Client: The target is a thiol-disulfide isomerase/thioredoxin from Bacillaceae. Its sequence: MELKKVTLEEAKEGIEQKRLYFLYLYGTNCSVCHALLPQVEDVLKDFPQITREKLNVHEIPEAAGAFSVFTIPVLLLYVNGKESIREARFVNIESFRSSLNRIVTLLD

The starting antibody Fv: VH: QVQLVQSGAEVKKPGASVKVSCKASGYTDTDDAIHWVRQAPGQGLEWVGWISDEFNLIFYAQKFRGRVTMTRDTSISTAYMELSRLRSDDTAVYYCARLEIIDNTVILEYWGRGTLVTVSS VL: QAVLTQPPSVSGAPGQRVTISCTGSSSNSFRPLKVHWYQQLPGTAPKLLIYGNNLRPSGVPDRFSGSKSGTSASLAITGLQAEDEADYYCQSKIRRTFTWVFGGGTQLTVL

Modelled complex:
Amino acid sequence: MELKKVTLEEAKEGIEQKRLYFLYLYGTNCSVCHALLPQVEDVLKDFPQITREKLNVHEIPEAAGAFSVFTIPVLLLYVNGKESIREARFVNIESFRSSLNRIVTLLD
Amino acid sequence: QVQLVQSGAEVKKPGASVKVSCKASGYTDTDDAIHWVRQAPGQGLEWVGWISDEFNLIFYAQKFRGRVTMTRDTSISTAYMELSRLRSDDTAVYYCARLEIIDNTVILEYWGRGTLVTVSS
Amino acid sequence: QAVLTQPPSVSGAPGQRVTISCTGSSSNSFRPLKVHWYQQLPGTAPKLLIYGNNLRPSGVPDRFSGSKSGTSASLAITGLQAEDEADYYCQSKIRRTFTWVFGGGTQLTVL
């Protein structure tokens, strides 16, 4: 239920090995990231098939380049290693939920 | 109501390429995947691949990887399938089809009328 | 390669019940995949008949039904009518690759 904090190498492994892999990119002292995370966790409860992890880009600066992060938070969903959903900046949580519903239906 | 209008029949020589178009017309208030299915004369349906621009997803059947390219131009509601290095056993009717997804349910599916591609020397 | 096997042909008299089977040759073809069925009348594009194993789209008569058990799926047609003479295809997804596969098709003849 809670997102596990991972290193860059662990995130790359998850992207490569999992069918559906969600990554929450956040930073130290990001109040928006802190406020949004419980909402993201709540949405993901309805999608147990999605592996979910989080990565602190302030602790791992090279991750910003690796995931093309220009602002935080960033919500990424990978499907068979390809980035299929990216939400950043003004995240609309209900739009994110709707996108997850649609993509899971397409893939199921 | 949604209609899928496909480009006209094509006659090609072996080694050439063909690009088939599939234009959606009518009202569309949801994005949905476009898939391509072919049928050789007297044969069954063969799935070629599907594309979703909303999710940046493209999947091809293994048989066609390296020869097929699927694209969309959403500004004109048109999907394309291009098949290269054609050979005579690529002769088929090529269909596009659209699934709509509403409330996690596939409710409607629209098929184009098909585009006959004939490959002969 | 994953294969969905259907009988090449079936036949029935008007008013009778027929079934068309769809069996995966790879165990992963149906686990936990959904099976869809398409009807193709002569000279026309395929039409979705059954989706998600057993759901009917609007406009499909309730004499068409689908079921799935283990690695096999079945389309049943009751009250067989002359207009049901068509080719029928099952379709599923290959879970690992998110790709689709059609069965070889079944020609239904109404005698």

Where is the site?

Consultant: It spans the target's C-terminal helix and nearby strands and loops. The structures and the direction of each binding change are computed, with no measurement to confirm them. Binder residues carry HC or LC for heavy or light chain, each numbered sequentially; unlabelled residues are the target's. Every trial modifies the incumbent, the best design so far, and is compared with it.

Client: What does HC F55G do?

Consultant: HC Phe55, in CDR-H2, lies against Ile85, Arg102, Ile103 and Leu106, with a backbone hydrogen bond to Ser84. Glycine ranks far worse. No reliable pose emerges, probably because a large hydrophobic anchor is gone.

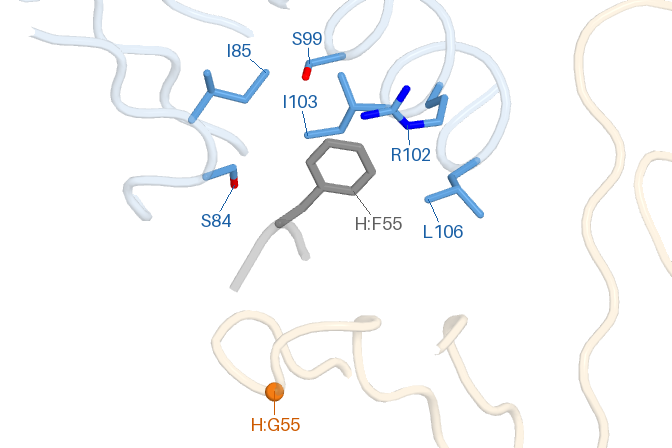
HC F55G overlaid on the earlier pose, old side chain gray and new orange, with target residues including Ile85 and Ile103 blue. Throughout, dashed lines are the polar contacts of just the one model drawn; the text counts only contacts that most of the models share.

Client: And HC N104R, in CDR-H3?

Consultant: HC Asn104 only grazes Asn101 and Thr105. The swap is predicted to be tolerated, without displacing the incumbent. Arginine finds no lasting contact, suggesting that this position contributes little here.

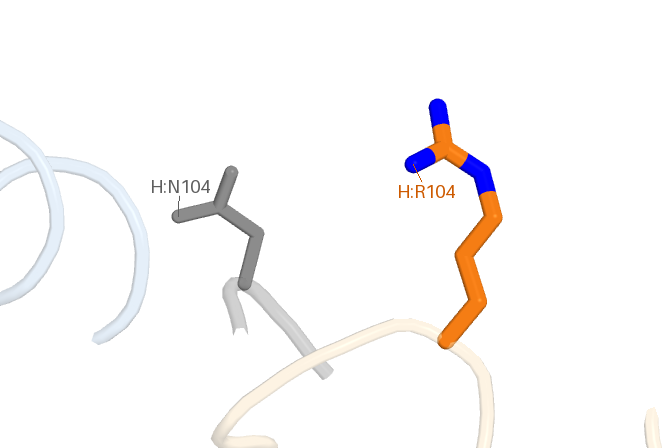
HC N104R, with the old binder overlaid on the new pose.

Client: What about HC V106A in the same loop?

Consultant: HC Val106 has no stable contact with the target. Alanine is expected to help and is carried forward. It brushes Thr105; perhaps a smaller side chain lets the loop settle nearer the helix.

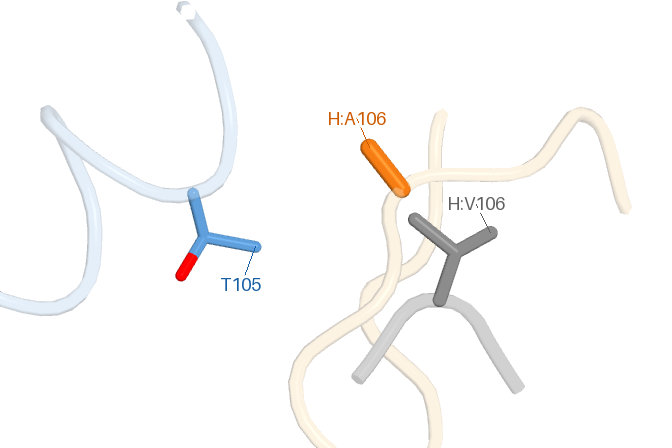
HC V106A beside target Thr105.

Client: How does HC L57N fare?

Consultant: HC Leu57, in CDR-H2, rests on Val79 and Ile103. This variant is predicted to bind far more weakly. Its placement is uncertain, and a polar amide probably suits those greasy neighbours poorly.

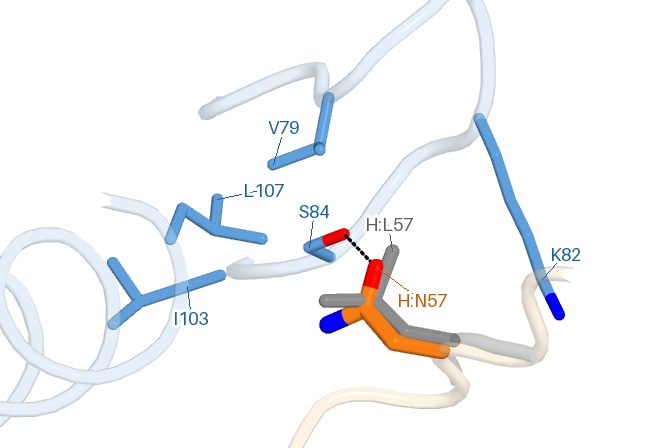
HC L57N near target Val79, Ile103 and Leu107.

Client: And HC T105N?

Consultant: HC Thr105, in CDR-H3, skims the target's own Thr105. Asparagine ranks about the same and is not kept. The faint contact persists, as seems reasonable for another small polar residue.

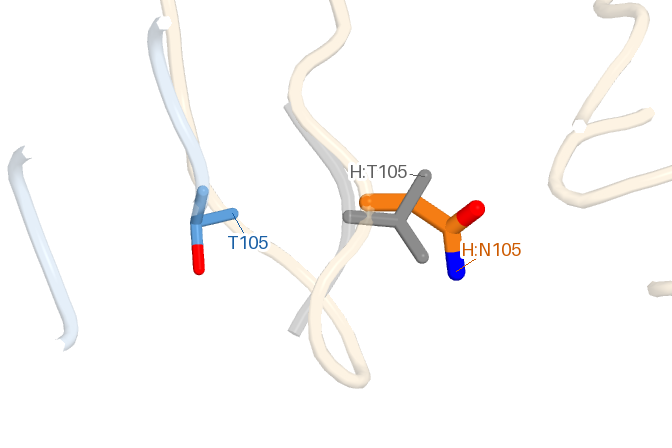
HC T105N beside target Thr105.

Client: What about HC T105P, at that same light contact?

Consultant: Proline is expected to hurt. The contact disappears, HC Leu99 leaves Leu106, and LC Arg95 loses its backbone hydrogen bond to Arg19, although HC Ala33 reaches Leu106 and HC Glu100 pairs with Arg102. Proline's restricted backbone may reshape the loop and shift the interface.

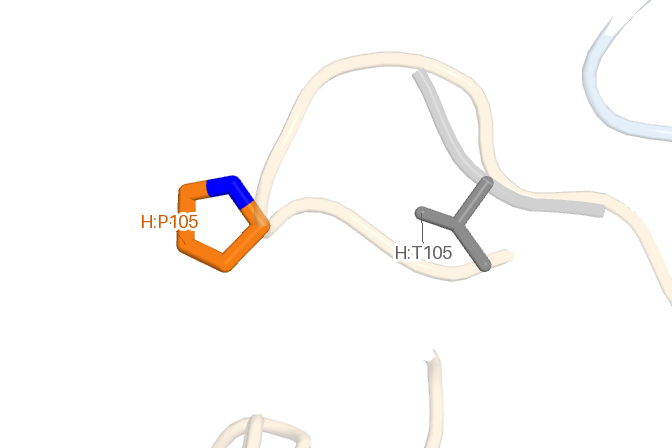
HC T105P, with the old binder overlaid on the new pose.

Client: Suppose the trial is HC T105N + LC K93S?

Consultant: HC Thr105 grazes Thr105, while LC Lys93, in CDR-L3, touches Asp108 and hydrogen-bonds to the backbone of Thr105. The pair ranks better and becomes the incumbent. HC Asn105 keeps the light contact, LC Ser93 bonds to Asp108's backbone, and LC Lys34 gains a salt bridge to Asp108. Since the HC swap alone is neutral, serine probably drives the gain, perhaps by making room around Asp108.

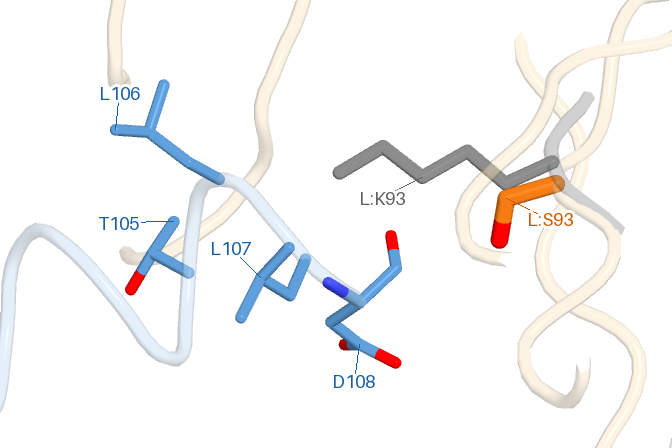
LC K93S with target Thr105 through Asp108.

Client: What happens with HC F55A?

Consultant: This removes the ring lying against Ile85, Arg102, Ile103 and Leu106. By the model, the variant is far less likely to bind. It has no dependable pose; a methyl group presumably cannot fill the ring's space.

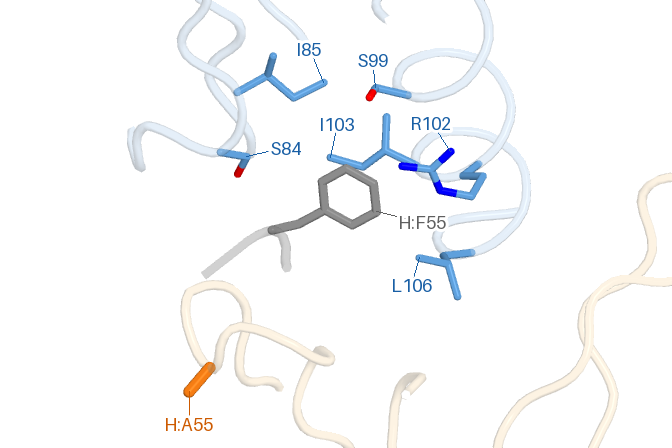
HC F55A overlaid on the earlier pose, near target Ile85, Ile103 and Leu106.

Client: And LC R96S, in CDR-L3?

Consultant: LC Arg96 just reaches Arg19. Predicted binding is essentially unchanged, so the incumbent stays. Serine makes a backbone hydrogen bond to Arg19 while HC Ile101 loses contact with Arg102, and these may cancel.

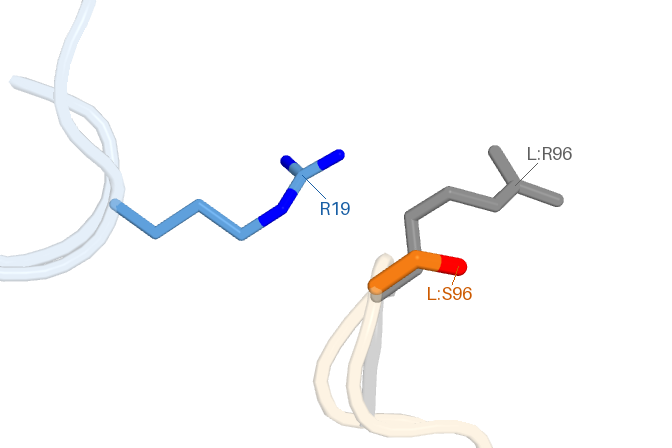
LC R96S beside target Arg19.

Client: How about LC I94D + LC F98Y in that loop?

Consultant: LC Ile94 has no persistent target contact, whereas LC Phe98 sits against Arg19, Val79, Asn80 and Leu107. Together the swaps are predicted to be damaging. Aspartate finds no partner, tyrosine loses Asn80, and HC Trp50 leaves Leu107. Added polarity may disturb the packing, but either swap could be responsible.

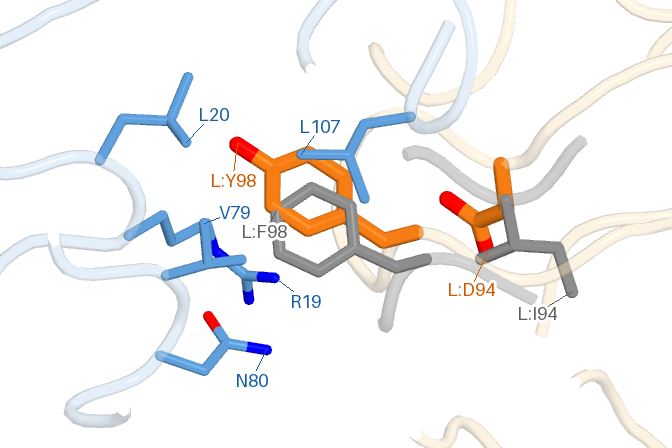
LC I94D + LC F98Y with target Arg19, Val79, Asn80 and Leu107.

Client: And HC F59E + LC F98Y?

Consultant: HC Phe59, in CDR-H2, covers Leu107, which LC Phe98 also touches. This combination ranks worse. Glutamate merely brushes Asn80, and tyrosine gives up Arg19, which LC Arg96 now leans on. Replacing a ring with a charge beside leucine is a plausible cost, though not isolated.

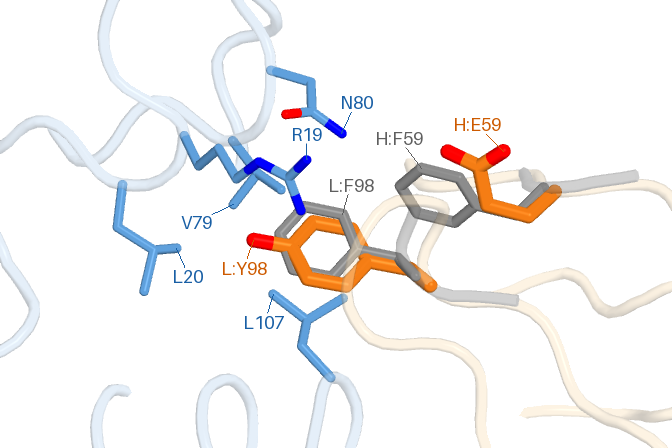
HC F59E + LC F98Y with target Val79, Asn80 and Leu107.

Client: What of HC F55Y + LC R96D?

Consultant: HC Phe55 spans Ile85 and the helix; LC Arg96 grazes Arg19. The pair is expected to hurt greatly. Tyrosine keeps its Ser84 bond and helix contacts but loses Ile85, HC Leu57 leaves Ile103, and aspartate makes a backbone bond to Arg19. The extra hydroxyl may fit poorly, though the charge reversal could also matter.

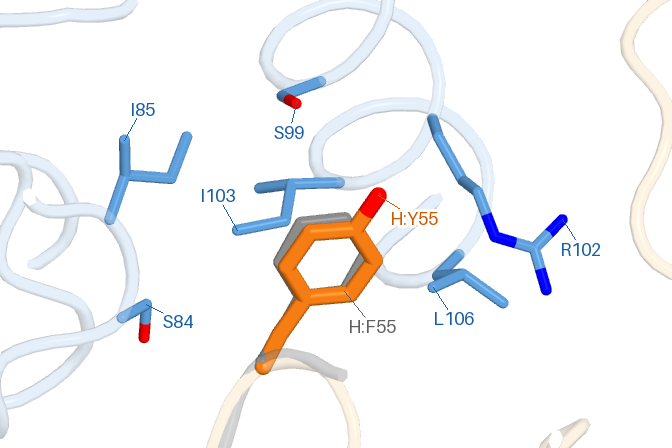
HC F55Y among target Ser84, Ile85, Arg102 and Ile103.

Client: How does HC W50M + LC K34H compare?

Consultant: HC Trp50, in CDR-H2, contacts Leu107, and LC Lys34, in CDR-L1, pairs with Asp108. The variant is predicted to bind more weakly. Methionine touches Leu106 instead, and histidine scarcely reaches Asp108. Losing the ring, the salt bridge or both probably outweighs a new hydrogen bond from HC Asn56 to Lys82.

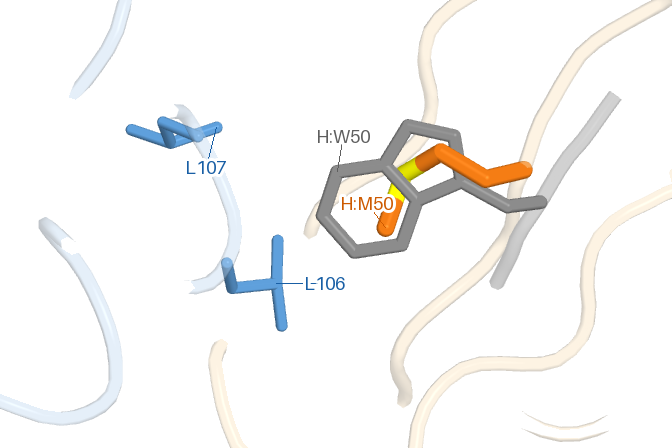
HC W50M beside target Leu106 and Leu107.

Client: And HC E54Y + HC A106Q?

Consultant: HC Glu54, in CDR-H2, forms a salt bridge with Arg102, and HC Ala106 rests on Thr105. This trial ranks far worse. Without a trustworthy pose, lost charge pairing and crowding by glutamine are only possible explanations.

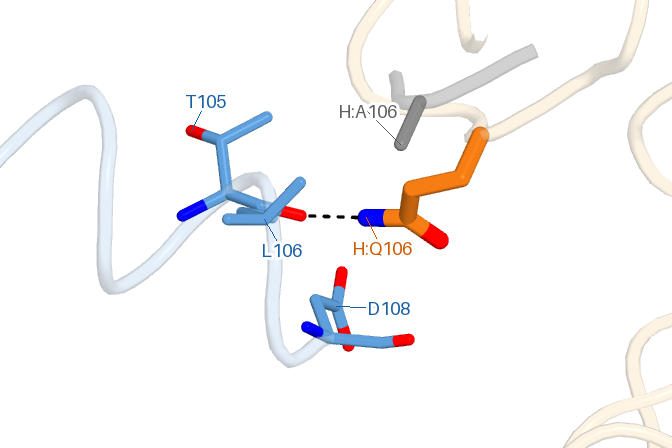
HC A106Q near target Thr105, Leu106 and Asp108.

Client: What about HC F55N + HC L57M?

Consultant: The old residues share Ile103 and between them cover Val79, Ile85, Arg102 and Leu106. The swaps are predicted to be severely damaging. No convincing pose results. Given the glycine and alanine variants, losing the ring is probably enough; methionine's effect is unknown.

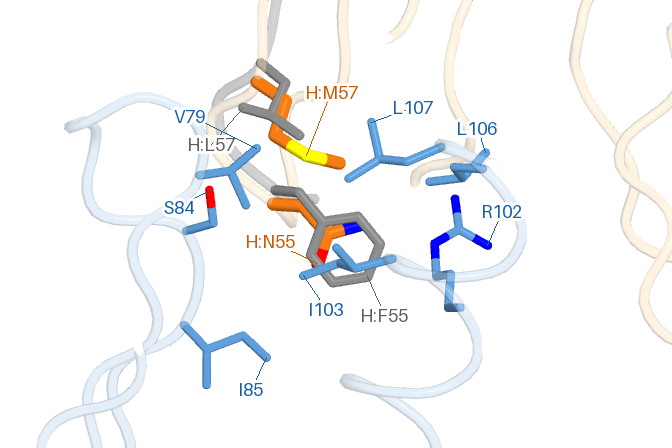
HC F55N + HC L57M near target Val79, Ile85 and Ile103.

Client: And HC F55N + LC F98D?

Consultant: HC Phe55 covers the patch around Ile103, and LC Phe98 the one around Val79 and Leu107. Binding is much less likely, by the model. The binder cannot be placed with confidence, plausibly because polar groups replace rings at both hydrophobic patches.

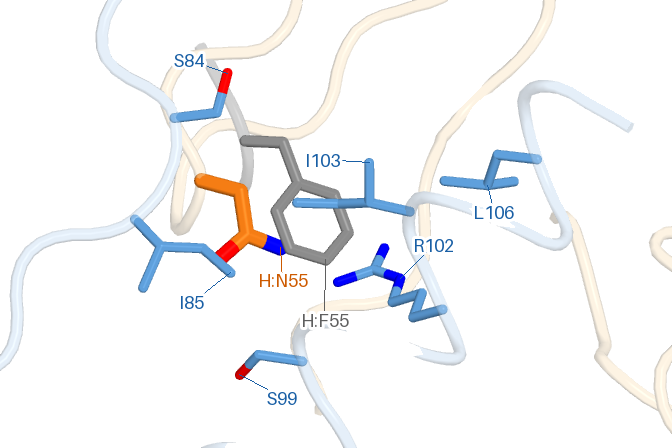
HC F55N near target Ile85, Ile103 and Leu106.

Client: What does HC L99V do?

Consultant: HC Leu99, in CDR-H3, touches Leu106. The valine variant is predicted to bind more tightly and becomes the incumbent. Valine keeps that contact, and HC Ala106 now reaches Leu106 too, so a shorter hydrophobic side chain may allow a closer fit.

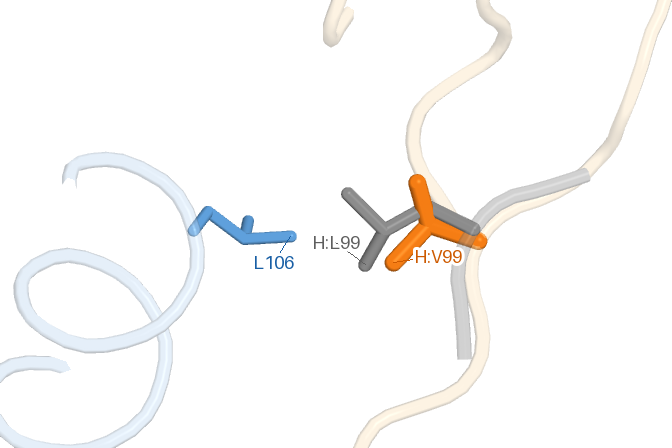
HC L99V beside target Leu106.

Client: And HC D53A + LC L33Q?

Consultant: Neither HC Asp53, in CDR-H2, nor LC Leu33, in CDR-L1, holds a target contact. The pair is predicted to be advantageous and is kept. Neither new residue engages the target, although HC Ala33 gains contact with Leu106. The contacts do not really explain this gain or assign it to either swap.

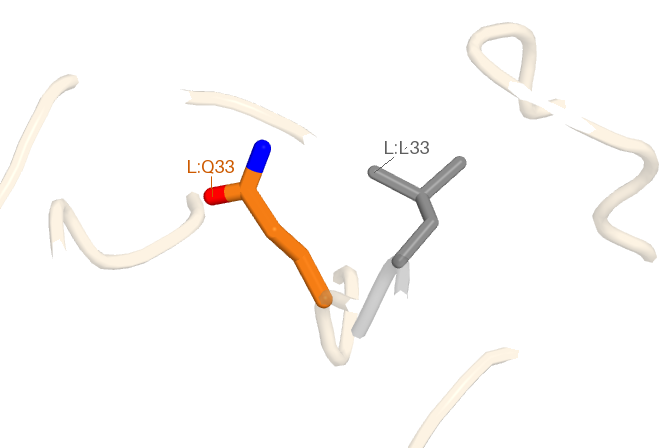
LC L33Q, with no target residue near enough to draw.

Client: Which design is best overall?

Consultant: The one carrying HC D53A + HC L99V + HC T105N + HC V106A + LC L33Q + LC K93S. It ranks far better than the start, with a confidently predicted interface. Its sequence: VH: QVQLVQSGAEVKKPGASVKVSCKASGYTDTDDAIHWVRQAPGQGLEWVGWISAEFNLIFYAQKFRGRVTMTRDTSISTAYMELSRLRSDDTAVYYCARVEIIDNNAILEYWGRGTLVTVSS VL: QAVLTQPPSVSGAPGQRVTISCTGSSSNSFRPQKVHWYQQLPGTAPKLLIYGNNLRPSGVPDRFSGSKSGTSASLAITGLQAEDEADYYCQSSIRRTFTWVFGGGTQLTVL

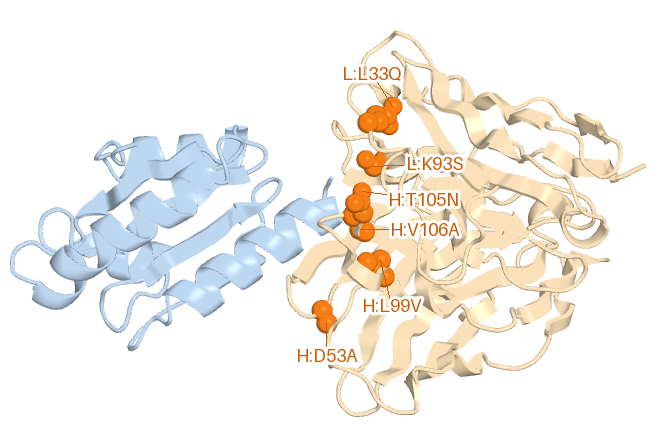
The final complex, target pale blue and binder pale orange, with changed side chains as orange spheres.

Client: So what does this target want from a binder?

Consultant: The predictions favor hydrophobic cover over Val79, Ile85, Ile103, Leu106 and Leu107. Single swaps make the strongest case for phenylalanine at HC 55 and leucine at HC 57. The rings of HC Trp50, HC Phe59 and LC Phe98 surround Leu107, though their support comes from paired swaps. Against Thr105 and Leu106, compact HC Val99 and HC Ala106 are preferred, alongside HC Ile101.

At the rim, the predictions favor complementary charges: HC Glu54 facing Arg102, and LC Lys34 and LC Arg95 facing Asp108, with small, polar LC Ser93 bonding to its backbone. They disfavor shrinking HC Phe55, placing polar or charged groups on the hydrophobic patch, and putting proline at HC 105.